A protein surface that mixes greasy side chains with polar groups poses a double problem for a small binder. Covering the nonpolar parts releases water and pays for association, but any polar group buried in the process needs a new hydrogen-bonding partner. The surface in question belongs to imidazole glycerol phosphate synthase subunit HisH, an enzyme of histidine biosynthesis, and the binder is a helical miniprotein of 94 residues. All structures here are computed rather than measured, as is every verdict on whether a mutation strengthens, weakens or preserves binding.

The target sequence is MQTVALIDYGSGNLRSAEKALREAARRRALDADIVVTADPDLVAKADRVFLPGVGAFASCRAGLDATGVYEAMNQAVHGRGVPFMGICVGHQLLATEGLEFGVTPGLNWIQGQVKKLEPNDPTLTIPHMGWNAISLVRPHALFAGIDDGAHMYFANSFALTPSHVEDVVATADHGGPFTAAVAKDNVAGVQFHPEKSQASGLALLANFLEWRP

The starting binder is GRRPTREEAREARRQYAEVLRALGDMVRAEKRGDDRAEERAFRRAVRAHQRLQRDHPEQSGPYFQQPAFIVLYLDDEEQLEYIRRAIEELERED

Modelling gives this binder no dependable position on the target. It serves as the initial parent sequence, meaning the best design so far, on which each candidate is built and against which it is judged.

The p.Glu38Leu + p.His49Gln + p.Gln53Lys form of the binder is predicted to grip the target more tightly. All three mutations lie in the binder's second helix, and with them a defined complex emerges. Leu38 rests against the target's Gln198, while Lys53 only grazes its Met129 and Trp131. Gln49 lies against the target's Gly130 and Trp131 and hydrogen-bonds to the tryptophan's backbone. An amide on a flexible arm is well suited to reaching a main-chain group, although the gain cannot be assigned to any one mutation. This candidate becomes the parent sequence.

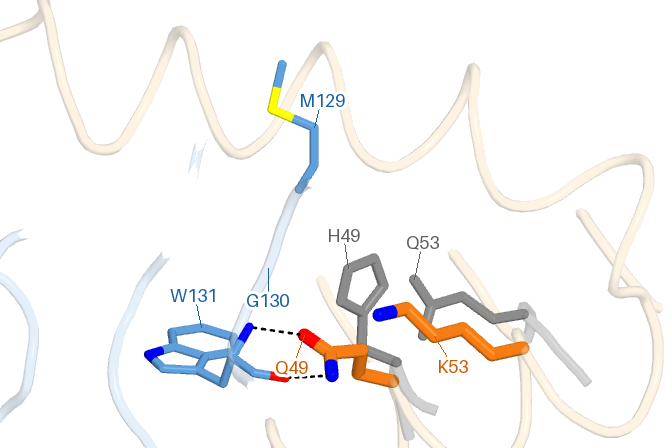
Binder mutations p.His49Gln and p.Gln53Lys beside the target's Met129, Gly130 and Trp131, with old side chains in gray, new ones in orange and target residues in blue. Each close-up shows one of several predicted models, with close polar atoms joined by dashes; the text counts only contacts that most of the models share.

For p.Gln50Ala + p.Val71Ala + p.Leu72Gln, the computed effect on binding is strongly unfavorable. In the parent sequence, Gln50 of the second helix merely brushes the target's His151, but the two third-helix residues do more. Val71 packs against the target's Tyr153 and Lys196, Leu72 against its His193, and they make backbone hydrogen bonds with Lys196 and Asn13 respectively. The candidate has no reliable placement. Shrinking one hydrophobic side chain and making its neighbor polar plausibly undermines this patch, though their shares are unknown.

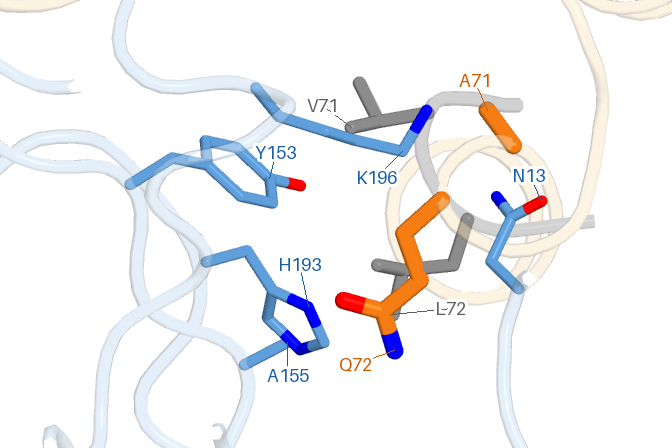
Binder mutations p.Leu72Gln and p.Val71Ala with the target's Asn13, Tyr153, Ala155, His193 and Lys196.

Judged against the parent sequence, p.Gln49Trp is expected to confer diminished binding. The glutamine that fits against the target's Gly130 and bonds to the backbone of Trp131 gives way to a large, rigid ring system, and the complex is no longer well defined. Tryptophan offers more surface to bury, but it probably cannot reproduce the amide's bonding geometry so close to the target's main chain.

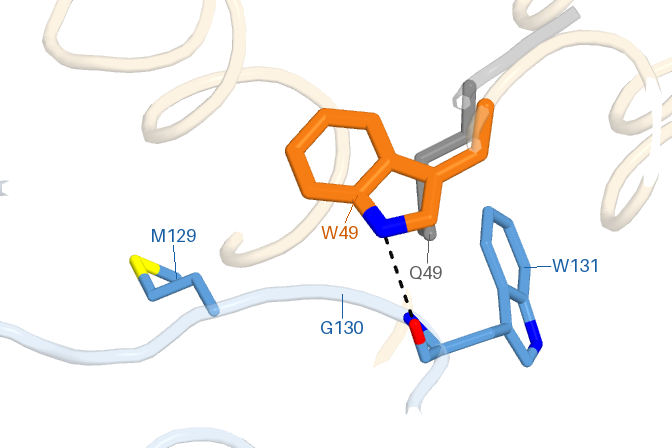
Binder mutation p.Gln49Trp with the target's Met129, Gly130 and Trp131.

With p.Gln49Val on the binder, predicted binding falls sharply. Again no trustworthy arrangement replaces the contacts with the target's Gly130 and Trp131. Valine is short and has no side-chain donor or acceptor. Since a larger and a smaller replacement both lose ground, the likely requirement here is glutamine's combination of reach and polarity.

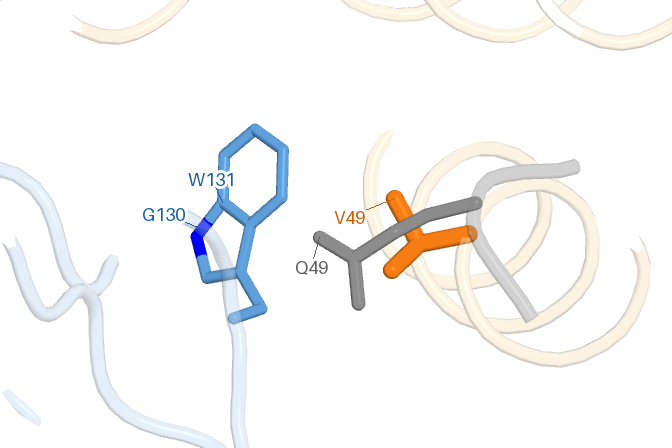
Binder mutation p.Gln49Val with the target's Gly130 and Trp131.

The p.Phe42Leu + p.Phe64His + p.Tyr73Trp form is modelled as holding the target far less tightly. Three aromatic residues of the binder change at once. Phe42, in the second helix, had leaned on the target's Trp131 and Gln198. In the third helix, Phe64 had lightly touched the target's Met129, and Tyr73 had met its Val54. The candidate finds no convincing position, so the structure cannot show which change matters.

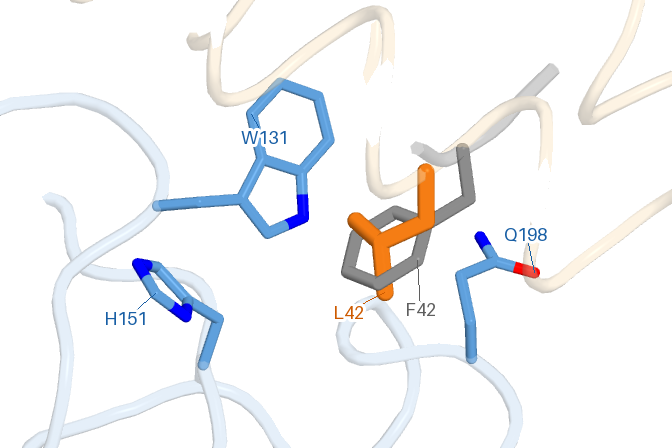
Binder mutation p.Phe42Leu, from the triple mutant, with the target's Trp131, His151 and Gln198.

Taken alone, p.Phe42Leu has an essentially null effect on computed binding. Leucine gives up the contact with the target's Gln198 but still packs against Trp131, so an aromatic ring seems dispensable here. The preceding loss therefore probably involves the changes at binder positions 64 or 73, alone or in combination. The parent sequence keeps Phe42.

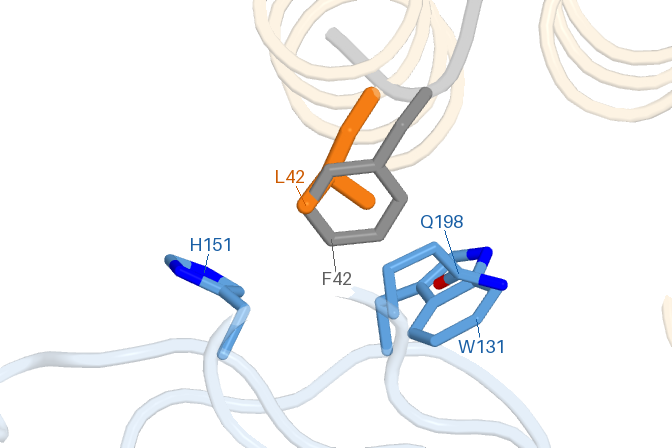
The single binder mutation p.Phe42Leu with the target's Trp131, His151 and Gln198.

Relative to the parent sequence, p.Lys53Arg + p.Pro57Glu + p.Leu72Val confers greatly diminished binding in the prediction. The binder's Lys53 had only skimmed the target's Met129 and Trp131, Pro57 in the third helix had rested on Thr123, and Leu72 had engaged Asn13 and His193. No clear docking survives. Valine may be too short to stand in for leucine, and losing a proline may loosen the start of the helix. Both candidates that replace Leu72 fare badly, but neither isolates it.

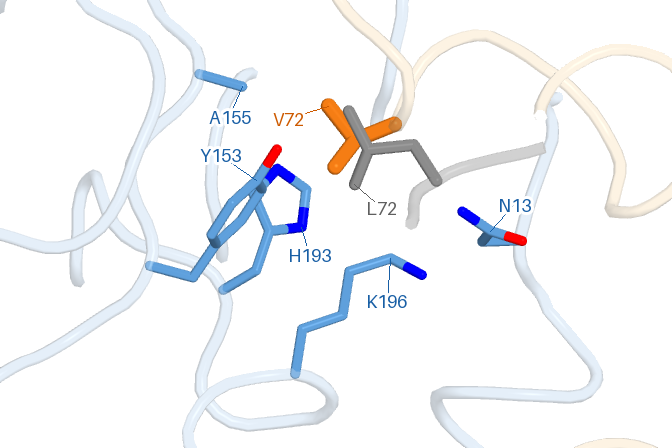
Binder mutation p.Leu72Val with the target's Asn13, Tyr153, Ala155, His193 and Lys196.

With p.Leu23Phe on the binder, predicted binding goes down. Leu23 sits in the first helix and has no persistent contact with the target, yet its replacement leaves the complex uncertain. The contacts do not explain this, though a bulkier ring might disturb the packing among the binder's own helices.

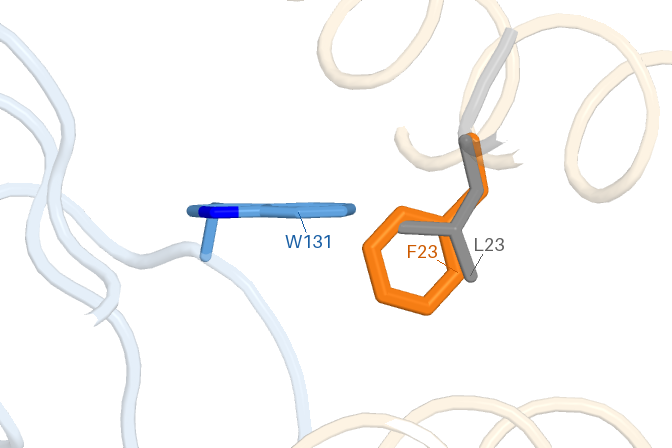
Binder mutation p.Leu23Phe with the target's Trp131.

The p.Val46Ile form is predicted to take a firmer hold of the target. Both valine and isoleucine at this second-helix position pack against the target's Trp131 and His151. Isoleucine keeps the branched shape and adds one carbon, which presumably fills the space beside the two rings more completely. Ile46 is carried forward in the new parent sequence.

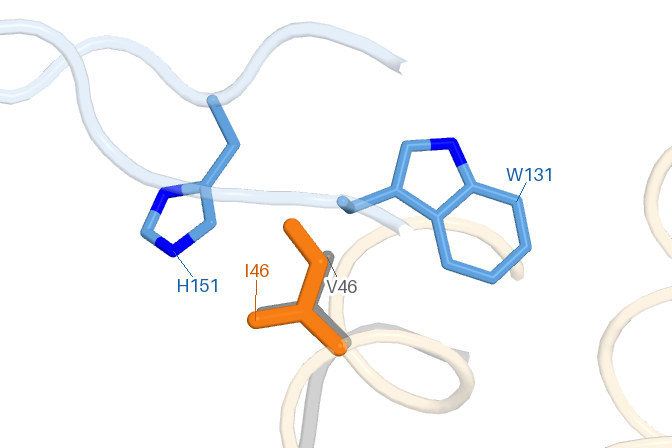
Binder mutation p.Val46Ile with the target's Trp131 and His151.

The calculated effect of p.Phe42His on binding is about neutral. Histidine preserves the packing on the target's Trp131 and Gln198 and adds a hydrogen bond to Trp131. Elsewhere, the salt bridge between the binder's Asp76 and the target's Lys19 disappears. Gain and loss may cancel, or the new bond may simply repay the cost of taking a polar ring out of water. The mutation is not retained.

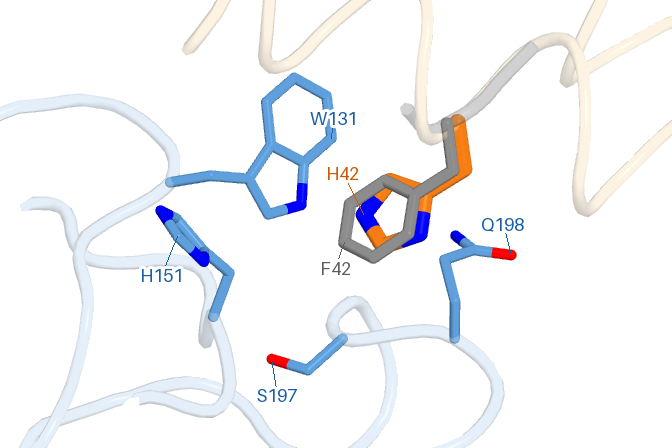
Binder mutation p.Phe42His with the target's Trp131, His151, Ser197 and Gln198.

Compared with the parent sequence, p.Pro67Ile is expected to confer greatly improved binding. The third-helix residue itself makes only glancing contact with the target's Tyr153, before and after. The differences appear around it: the binder's Val71 gains packing on Trp131 and Leu72 on Tyr153, while its Met26 loses contact with Trp131. Proline lacks an amide hydrogen and constrains the backbone, so replacing it may let this segment settle more closely against the target. The candidate becomes the parent sequence.

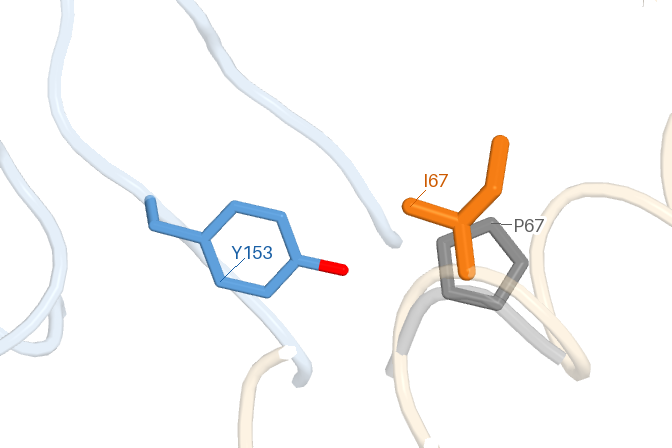
Binder mutation p.Pro67Ile with the target's Tyr153.

With p.Gln49Trp + p.Gln50Leu + p.Gln65Tyr on the binder, modelled binding drops steeply. The three glutamines had supplied the backbone hydrogen bond to the target's Trp131, a faint contact with His151 and, from the third helix, packing on Met129. Their more hydrophobic replacements yield no credible complex. Trp49 is already unfavorable alone in an earlier parent sequence and is a likely contributor, while the other two cannot be judged separately.

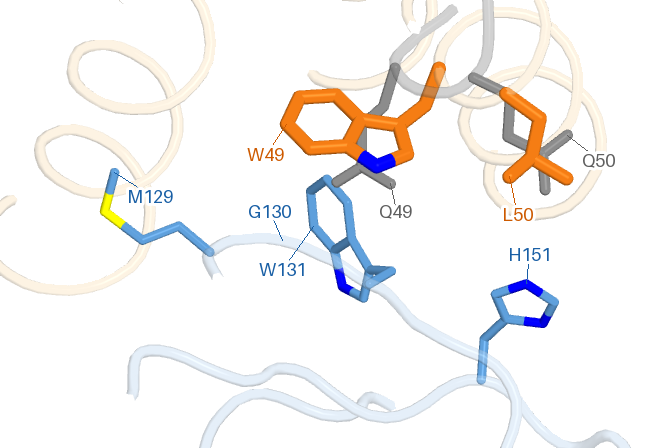
Binder mutations p.Gln49Trp and p.Gln50Leu with the target's Met129, Gly130, Trp131 and His151.

The p.Phe42His + p.Ala45Val + p.Gln65Arg form is computed to grip the target more tightly. His42 keeps the old packing and hydrogen-bonds to both Trp131 and Gln198 of the target. One helical turn along, Val45 presses on Trp131 where alanine had scarcely reached it, and Arg65 lies on Met129 as glutamine did. The binder's Met26 returns to Trp131 and its Gln50 gains a hydrogen bond to His151, while contacts between binder Leu23 and target Trp131, and between binder Gln49 and target Gly130, lapse. Because His42 alone is neutral in an earlier background, the benefit may come from its companions or from the combination. All three enter the parent sequence.

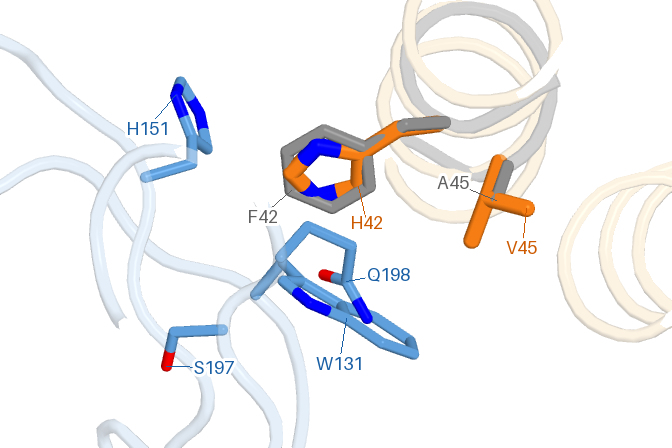
Binder mutations p.Phe42His and p.Ala45Val with the target's Trp131, His151, Ser197 and Gln198.

For p.Gly61Pro, the predicted effect on binding is negligible. Glycine, early in the binder's third helix, is in slight contact with the target's Thr125 and Met129. Proline packs properly on Thr125, but the binder's Ala68 loses its contact with Met129. One small contact seems to be traded for another, and the parent sequence stands.

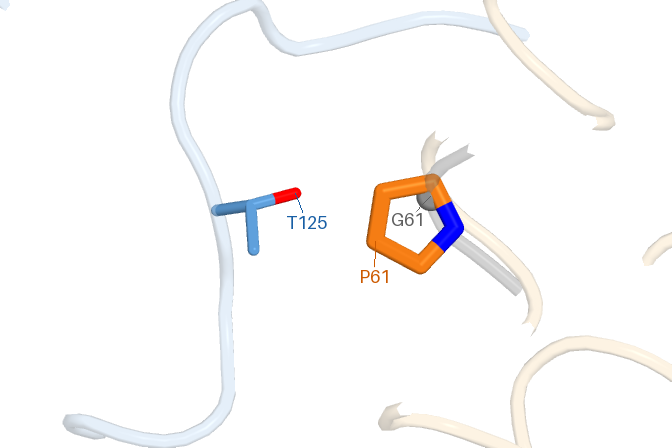
Binder mutation p.Gly61Pro with the target's Thr125.

Set against the parent sequence, p.Arg3Pro + p.His56Phe + p.Gln59Ile confers no appreciable change in computed binding. Binder positions 3 and 56 lie in loops and position 59 in the third helix, and none touches the target consistently in either form. The binder's Lys53 does gain a hydrogen bond to the backbone of the target's Met129, and its Glu58 gains packing on Thr123, but these bring no evident benefit. The mutations are left behind.

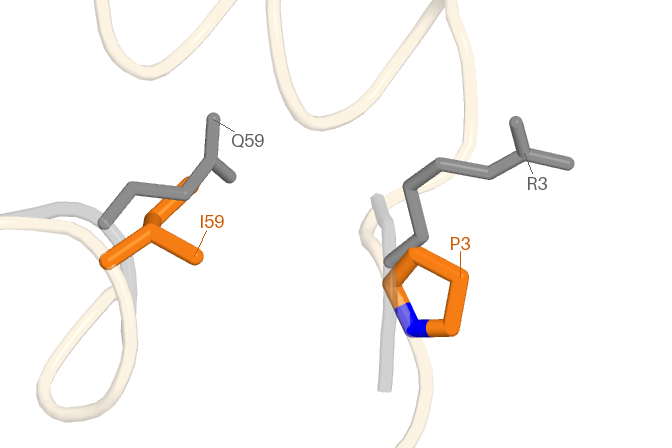
Binder mutations p.Arg3Pro and p.Gln59Ile, with no target residue close enough to be drawn.

With p.Met26Trp + p.Pro57Thr + p.Ala68Arg on the binder, predicted binding is far down. In the first helix, Met26 had packed on the target's Trp131 and Gln198, whereas Trp26 keeps only Gln198. Thr57 meets the target's Thr123 more fully than proline did, and Arg68 extends alanine's contact with Met129 to include Ala155. The extra Lys53 and Glu58 contacts recur. Lost packing on Trp131, or a long charged side chain crowded into a nonpolar spot, could outweigh these additions, but the causes cannot be separated.

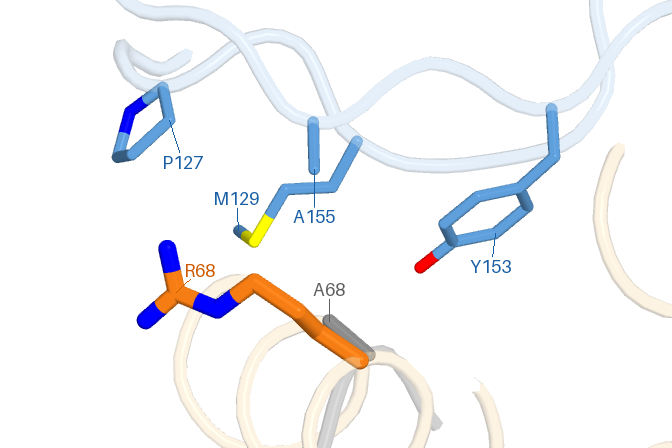
Binder mutation p.Ala68Arg with the target's Pro127, Met129, Tyr153 and Ala155.

The best design overall carries p.Glu38Leu + p.Phe42His + p.Ala45Val + p.Val46Ile + p.His49Gln + p.Gln53Lys + p.Gln65Arg + p.Pro67Ile. It is predicted to bind far better than the starting binder, through a confidently modelled interface.

Its sequence is GRRPTREEAREARRQYAEVLRALGDMVRAEKRGDDRALERAHRRVIRAQQRLKRDHPEQSGPYFRQIAFIVLYLDDEEQLEYIRRAIEELERED

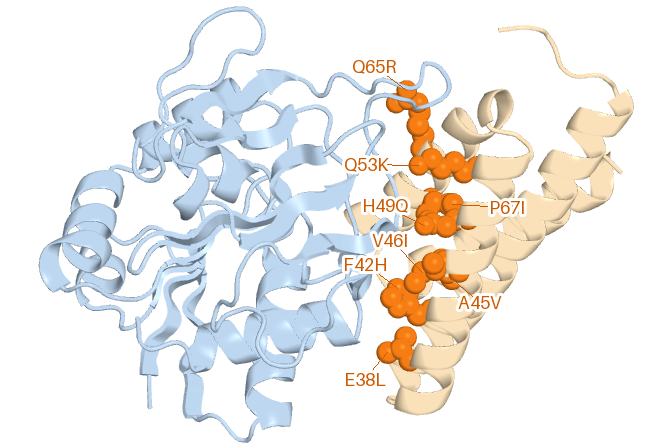
The whole final complex, with the target in pale blue, the binder in pale orange and side chains that differ from the start as orange spheres.

The predictions favor a binder that surrounds the target's Trp131 with moderately sized side chains: Met26, Val45 and a residue at 42, where histidine adds hydrogen bonds but phenylalanine and leucine also serve. They favor isoleucine at 46, against the target's His151, and glutamine at 49 to bond with the backbone of Trp131. In the binder's third helix, they favor isoleucine over proline at 67, hydrophobic Val71 and Leu72 against the target's Tyr153, His193 and Lys196, and Phe64, Arg65 and a small Ala68 over its Met129. Polar pairs complete the modelled interface, with the binder's Glu30, Gln50, Asp35 and Asp76 meeting the target's Gln198, His151, Arg27 and Lys19 respectively.

The predictions disfavor tryptophan or valine at binder position 49 and phenylalanine at 23. Less certainly, because the evidence comes from combined mutations, they argue against shrinking or polarizing positions 71 and 72 and against enlarging 26 and 68. Added hydrophobic bulk away from the interface is expected to bring nothing.